# Designing a minibinder for a Clostridioides difficile diguanylate cyclase domain-containing protein

Target sequence: SMDWYSDRWEKNNSYKTSQAIHKQYELRQKQESLRLLVDDNKKLENDILKDGLTKLYNRRYLEQQLDLFNGTRDKNMVAILVDIDCFKSYNDNYGHLAGDKVIVKVTDIIRSVFIDITEHIIRYGGEEILILVDSIESMDVEEIYNIELYIKRVFKLLEFEGIEHIYSKIKNYITISAGVSIKRCRSRKDVEMLIEDADKNLYKSKKAGRNQYIII

Starting binder, the first parent sequence: MKNRVAFRVDNDRDWLILRLDGKEFVFEHDDSNRKFVAEIIKEYLESKEKGIKSPDILKKLAKLIEEYAEKS

All structures and binding changes here are computed predictions, not laboratory measurements.

## The binder's first strand and first helix

What does replacing F with N at position 7, R with Q at 8 and E with Q at 49 do to the interaction? It is predicted to loosen it greatly. Binder F7 lay against target I215 with a backbone hydrogen bond, R8 hydrogen-bonded to target Q212, and E49 formed a salt bridge with target R184. All these contacts go as the binder shifts, suggesting that the strand has lost its anchoring.

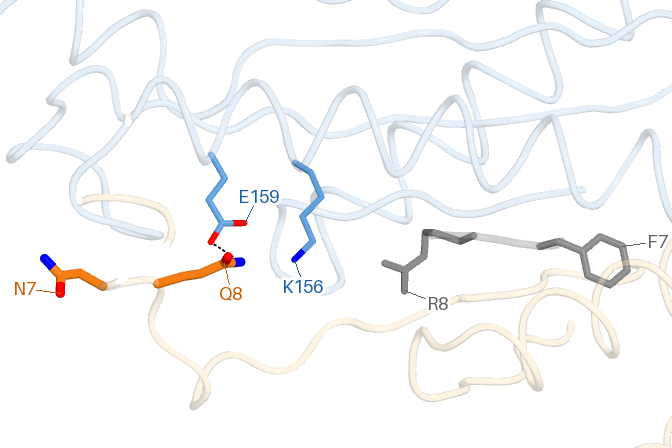
F to N at 7 and R to Q at 8 near target K156 and E159, with the old binder laid onto the new pose (old side chains gray, new orange, target blue). In every panel, a dashed line is a polar contact in that particular model; the text follows the consensus of the predictions, so the two can differ.

Does binding get worse or better with A to I at position 6, I to F at 41 and L to T at 45? Much worse, the prediction says. Binder I6 gains target I214 and F41 adds target I182, but T45 loses leucine's hold on target I182 and I216. Threonine may be too short and polar for this hydrophobic patch.

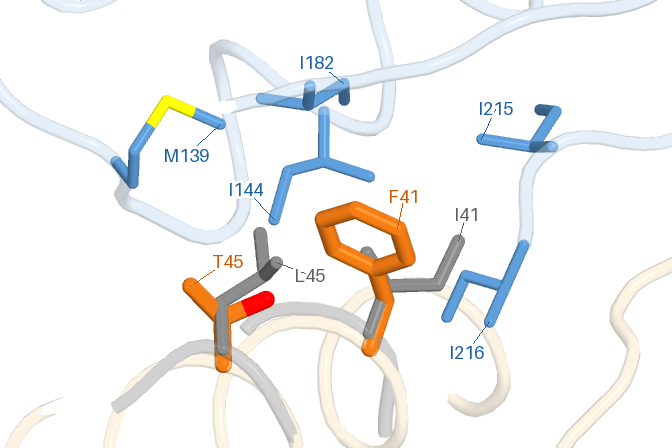
I to F at 41 and L to T at 45 beside target I144, I182 and I216.

Is the mutant with V to S at position 9 and I to L at 41 stronger or weaker than the parent sequence? Far weaker, by prediction. Binder V9 rested on target E148 and Y213, and I41 on target I144 and I216. The mutant cannot be placed reliably, so the contacts cannot show which replacement is responsible.

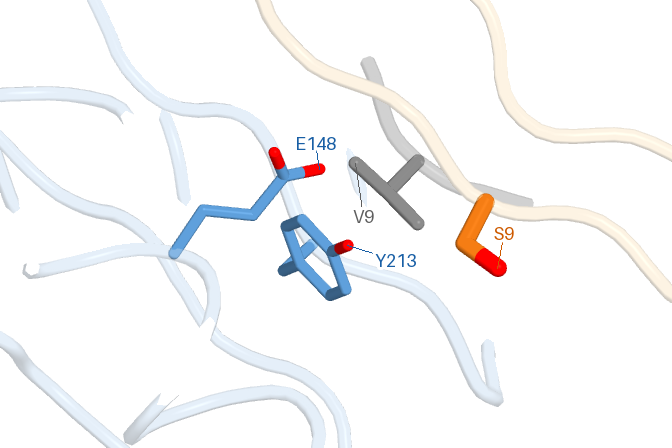
V to S at 9 with target E148 and Y213.

How does the mutant with R to E at position 8 and L to V at 45 bind? It is expected to bind much more weakly, and its placement is uncertain. Reversing the charge of binder R8, which lay along target A208 and I214, could contribute, as could shortening the side chain that reached target I182.

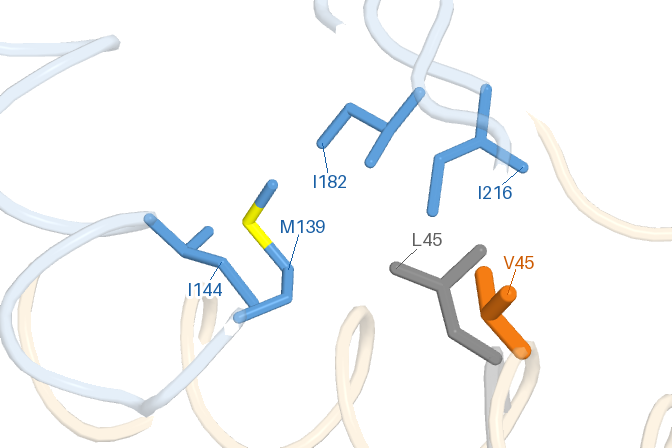
L to V at 45, laid onto the parent's pose near target I182 and I216.

Do R to I at position 8, R to G at 34 and I to L at 41 hurt or help? They hurt predicted binding. Binder I8 keeps target I214 but cannot hydrogen-bond to target Q212. Glycine gives up R34's hold on target Y145, E148 and L149, and generally destabilizes helices. These losses may outweigh binder L41's added contact with target I215.

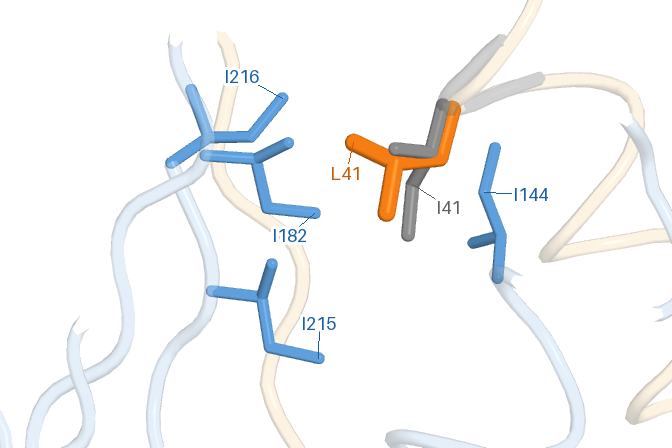
I to L at 41 among target I144, I182, I215 and I216.

## The strand around binder position 9

Would V to A at position 9 with R to W at 34 bind more weakly or more strongly? Much more weakly, in the model. Binder A9 stays paired with target Y213, and W34 spreads over target Y145, E148, L149 and K152. However, arginine's salt bridge and hydrogen bonds vanish, as does binder N11's backbone bond to target N211. Broad coverage apparently does not compensate.

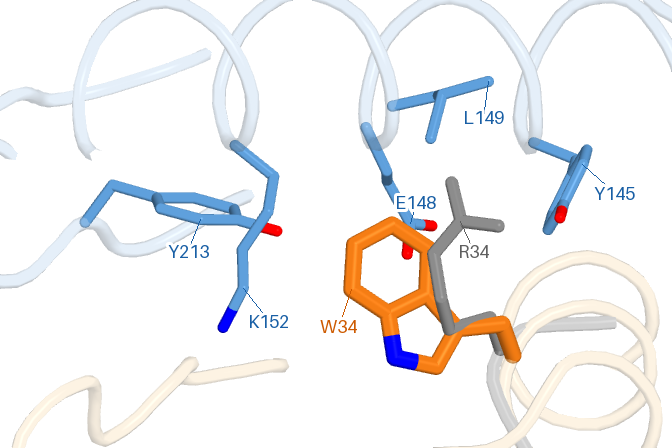
R to W at 34 against target Y145, E148, L149 and K152.

What do R to S at position 8 and V to W at 9 do to the interaction? They loosen the modelled interaction sharply. Binder S8 retains only target I214. W9 reaches target K152, F155 and K156, while binder N11 loses target K152 and F155, so the large ring may be crowding out its neighbor.

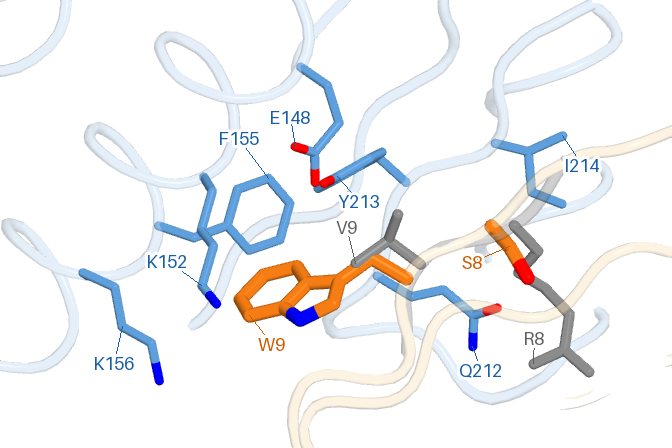
R to S at 8 and V to W at 9 near target F155, Y213 and I214.

Is binding worse or better with V to A at position 9, H to L at 29 and K to E at 42? Far worse is the prediction, with no dependable placement. Besides shrinking binder V9, the mutant removes H29's ability to hydrogen-bond to target E148 and makes position 42 acidic beside target D140. Any of these could matter.

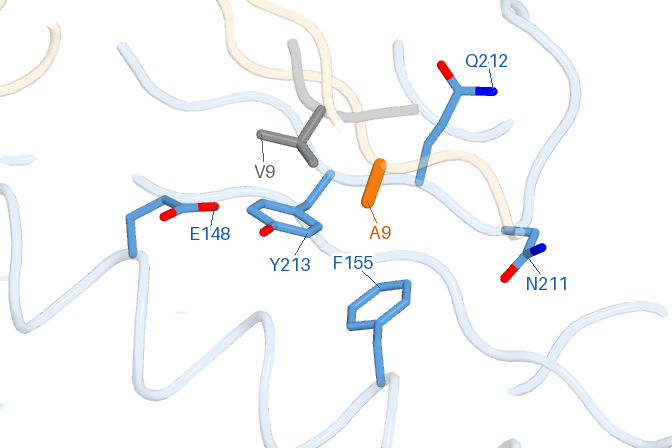
V to A at 9, laid onto the parent's pose near target E148 and Y213.

Do A to V at position 6, F to H at 7 and V to I at 9 make a stronger or weaker binder? A much weaker one, as computed. The binder shifts: V6 and H7 only graze the target, and the backbone bonds from positions 7 and 9 to target I215 and Y213 disappear. Even modest replacements, taken together, seem able to unseat this strand.

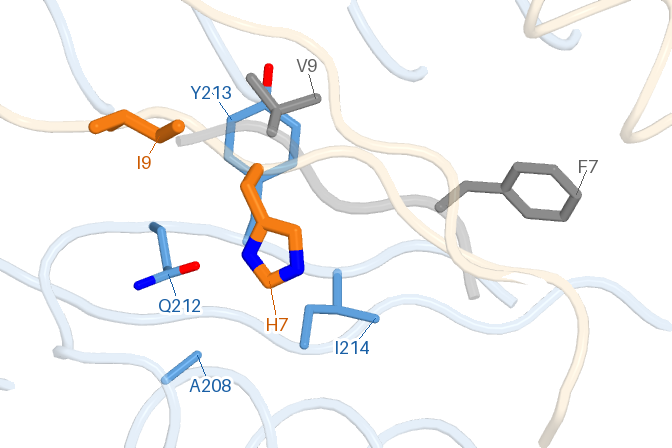
F to H at 7 and V to I at 9 near target Q212 and Y213, with the old binder laid onto the new pose.

## The helix's start and the loop after the first strand

How does the mutant with D to N at position 31 and R to L at 34 compare? It is predicted to bind more tightly and becomes the parent sequence. Binder position 31 moves its hydrogen bond from target Y145 to K152. L34 gives up arginine's polar bonds but still rests on target Y145 and E148, and binder K35 gains a salt bridge with target E142. Leucine's compact, helix-friendly side chain may suit the tyrosine ring, though the credit belongs to the pair.

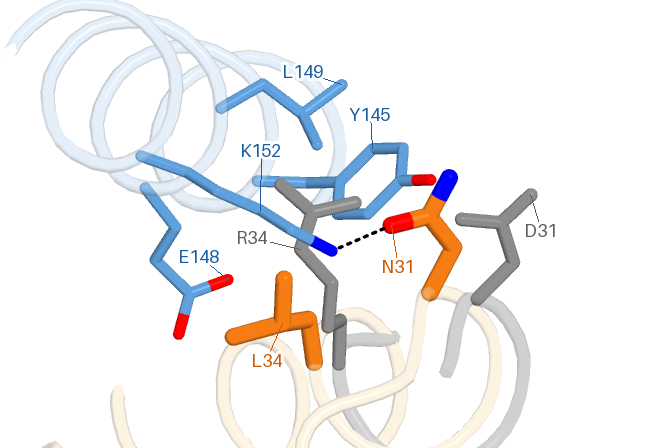
D to N at 31 and R to L at 34 beside target Y145, E148 and K152.

Do M to S at position 1, A to T at 6 and D to T at 12 hurt or help? They help predicted binding, and all three join the parent sequence. Binder S1 makes no lasting contact, and T6 only brushes the target. T12 trades a salt bridge with target K171 for packing and keeps a hydrogen bond to target N211, while binder K42 gains one to the backbone of target M139. These small changes do not clearly explain the gain.

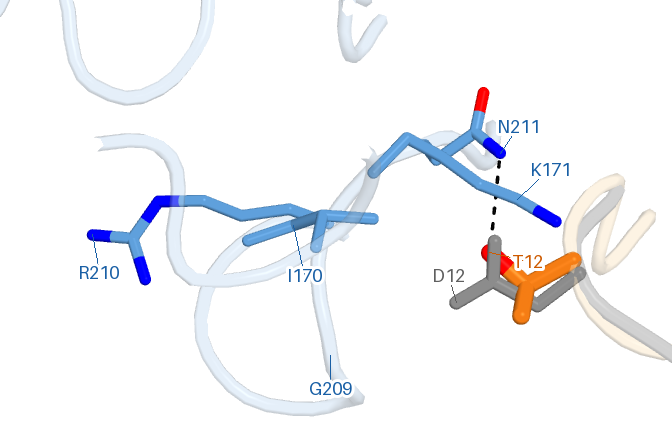
D to T at 12 near target K171 and N211.

Would R to E at position 8 with L to N at 34 be weaker or stronger? Far weaker, the model suggests, and it finds no trustworthy placement. Binder R8 lay across target A208, Q212 and I214, and L34 covered target Y145. Glutamate at 8 has now appeared in two poor mutants, but a polar, helix-unfriendly asparagine at 34 could also be costly.

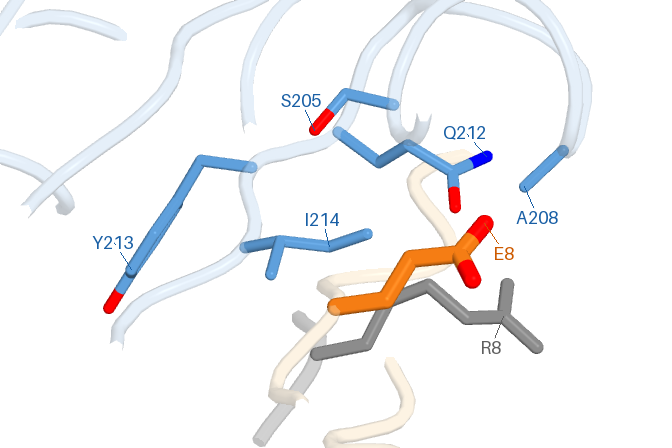
R to E at 8, laid onto the parent's pose near target A208, Q212 and I214.

## Along the strand, helix and loop

What do F to L at position 7 and V to G at 37 do to the interaction? Nothing notable is predicted, so the parent sequence stays. Binder L7 packs less against target I215 but preserves the backbone hydrogen bond, and position 37 hardly touches target E148 either way. An aromatic ring at 7 appears dispensable.

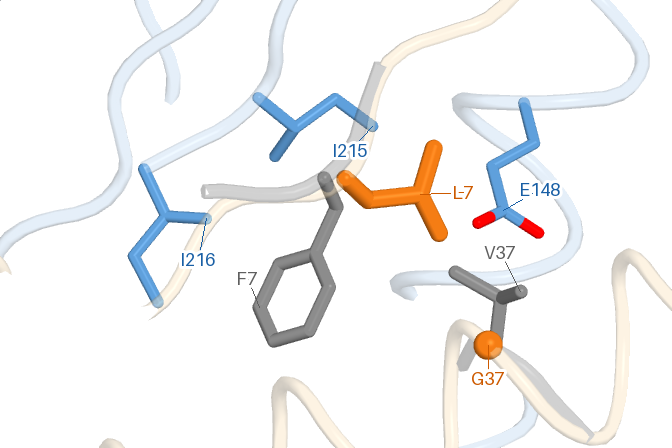
F to L at 7 and V to G at 37 with target E148, I215 and I216.

Does binding get worse or better with F to Q at position 7, N to P at 31 and K to Y at 42? Much worse, by prediction, with no settled placement. Binder F7 paired with target I215, N31 bonded to target K152, and K42 to the backbone of target M139. This mutant alone cannot tell us which replacement matters.

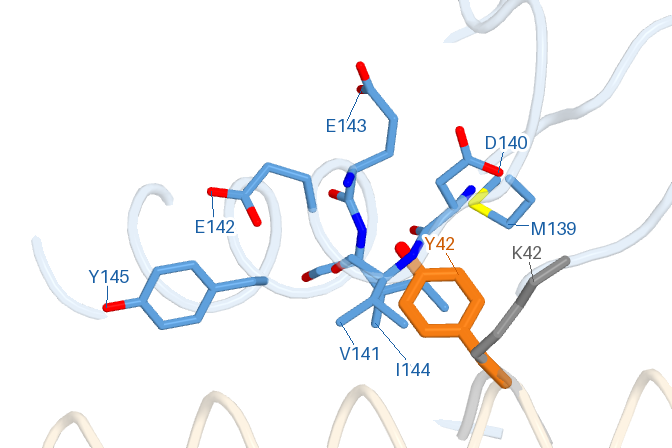
K to Y at 42, laid onto the parent's pose near target M139, D140 and V141.

Is the mutant with D to K at position 10 and L to V at 45 stronger or weaker? It is predicted to be far weaker, and its position on the target is unresolved. Binder D10 only skimmed target N211 and Q212, whereas L45 rested on target I182. Shortening position 45 is again suspect, although lysine at 10 also reverses a charge near the target's basic residues.

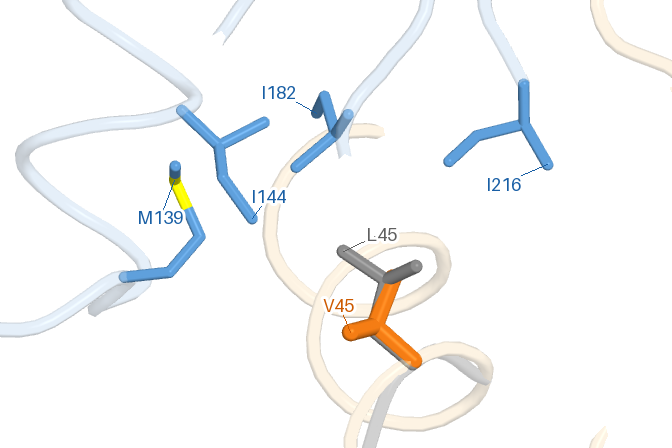
L to V at 45, laid onto the parent's pose beside target M139, I144 and I182.

How does the mutant with K to S at position 2, N to P at 31 and K to Y at 42 bind? About as the parent sequence does, in the model, so it is not adopted. Binder position 2 stays clear of the target. P31 and Y42 lose their predecessors' hydrogen bonds, but Y42 still covers target M139, D140 and V141. Since both are tolerated here, glutamine at 7 probably caused the large drop when it accompanied them.

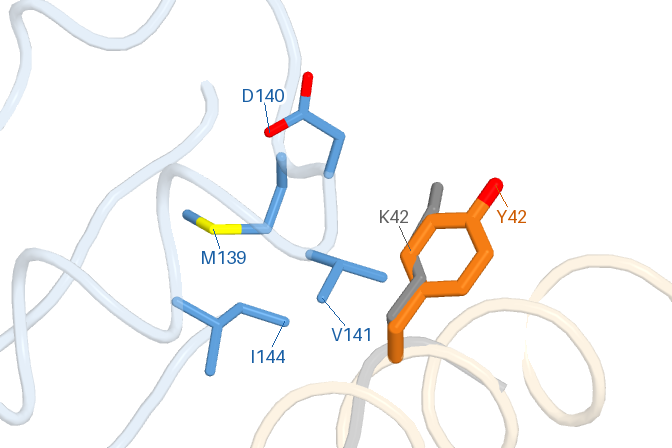
K to Y at 42 against target M139, D140 and V141.

Do N to Q at position 11 and T to D at 12 hurt or help? They hurt predicted binding badly. Binder D12 regains its salt bridge with target K171 but loses the hydrogen bond to target N211. Q11 still touches target F155 and N211, yet its backbone no longer bonds to the latter. Earlier parents carried D12, so the longer glutamine is the likelier cause.

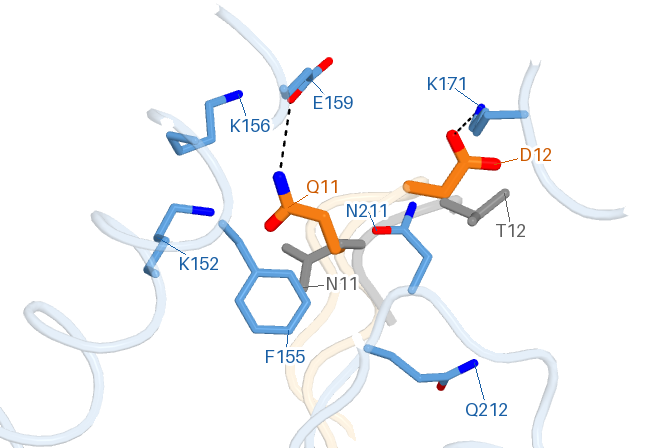
N to Q at 11 and T to D at 12 near target F155, K171 and N211.

## What this target wants from a binder

The best design is predicted to bind better than the start, with a confidently modelled interface. It carries M to S at position 1, A to T at 6, D to T at 12, D to N at 31 and R to L at 34.

Final binder: SKNRVTFRVDNTRDWLILRLDGKEFVFEHDNSNLKFVAEIIKEYLESKEKGIKSPDILKKLAKLIEEYAEKS

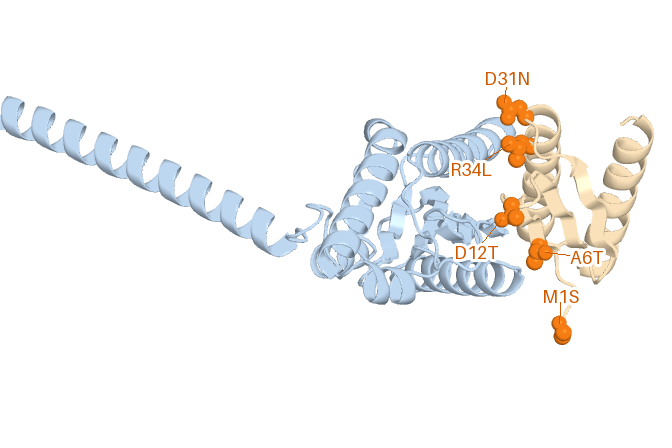
The final complex, with the target pale blue, the binder pale orange and side chains that differ from the start as orange spheres.

The predictions favor a binder whose positions 7, 9 and 11 pair backbone to backbone with target I215, Y213 and N211. They favor hydrophobic F or L at 7, R at 8 reaching target Q212, compact V at 9, and N at 11, followed by T at 12 beside target K171.

On the binder's helix, they favor L at 34 against target Y145, tried successfully alongside N at 31, with I at 41 and L at 45 covering the target's isoleucines 144, 182, 215 and 216. Binder K35 and E49 complement target E142 and R184, while positions 31, 37 and 42 allow some variation.

The predictions argue against polar residues at binder position 7, replacing R8, V9 or N11, shortening L45, and G, W or N at 34. These replacements all came in combinations, so the individual preferences remain inferences.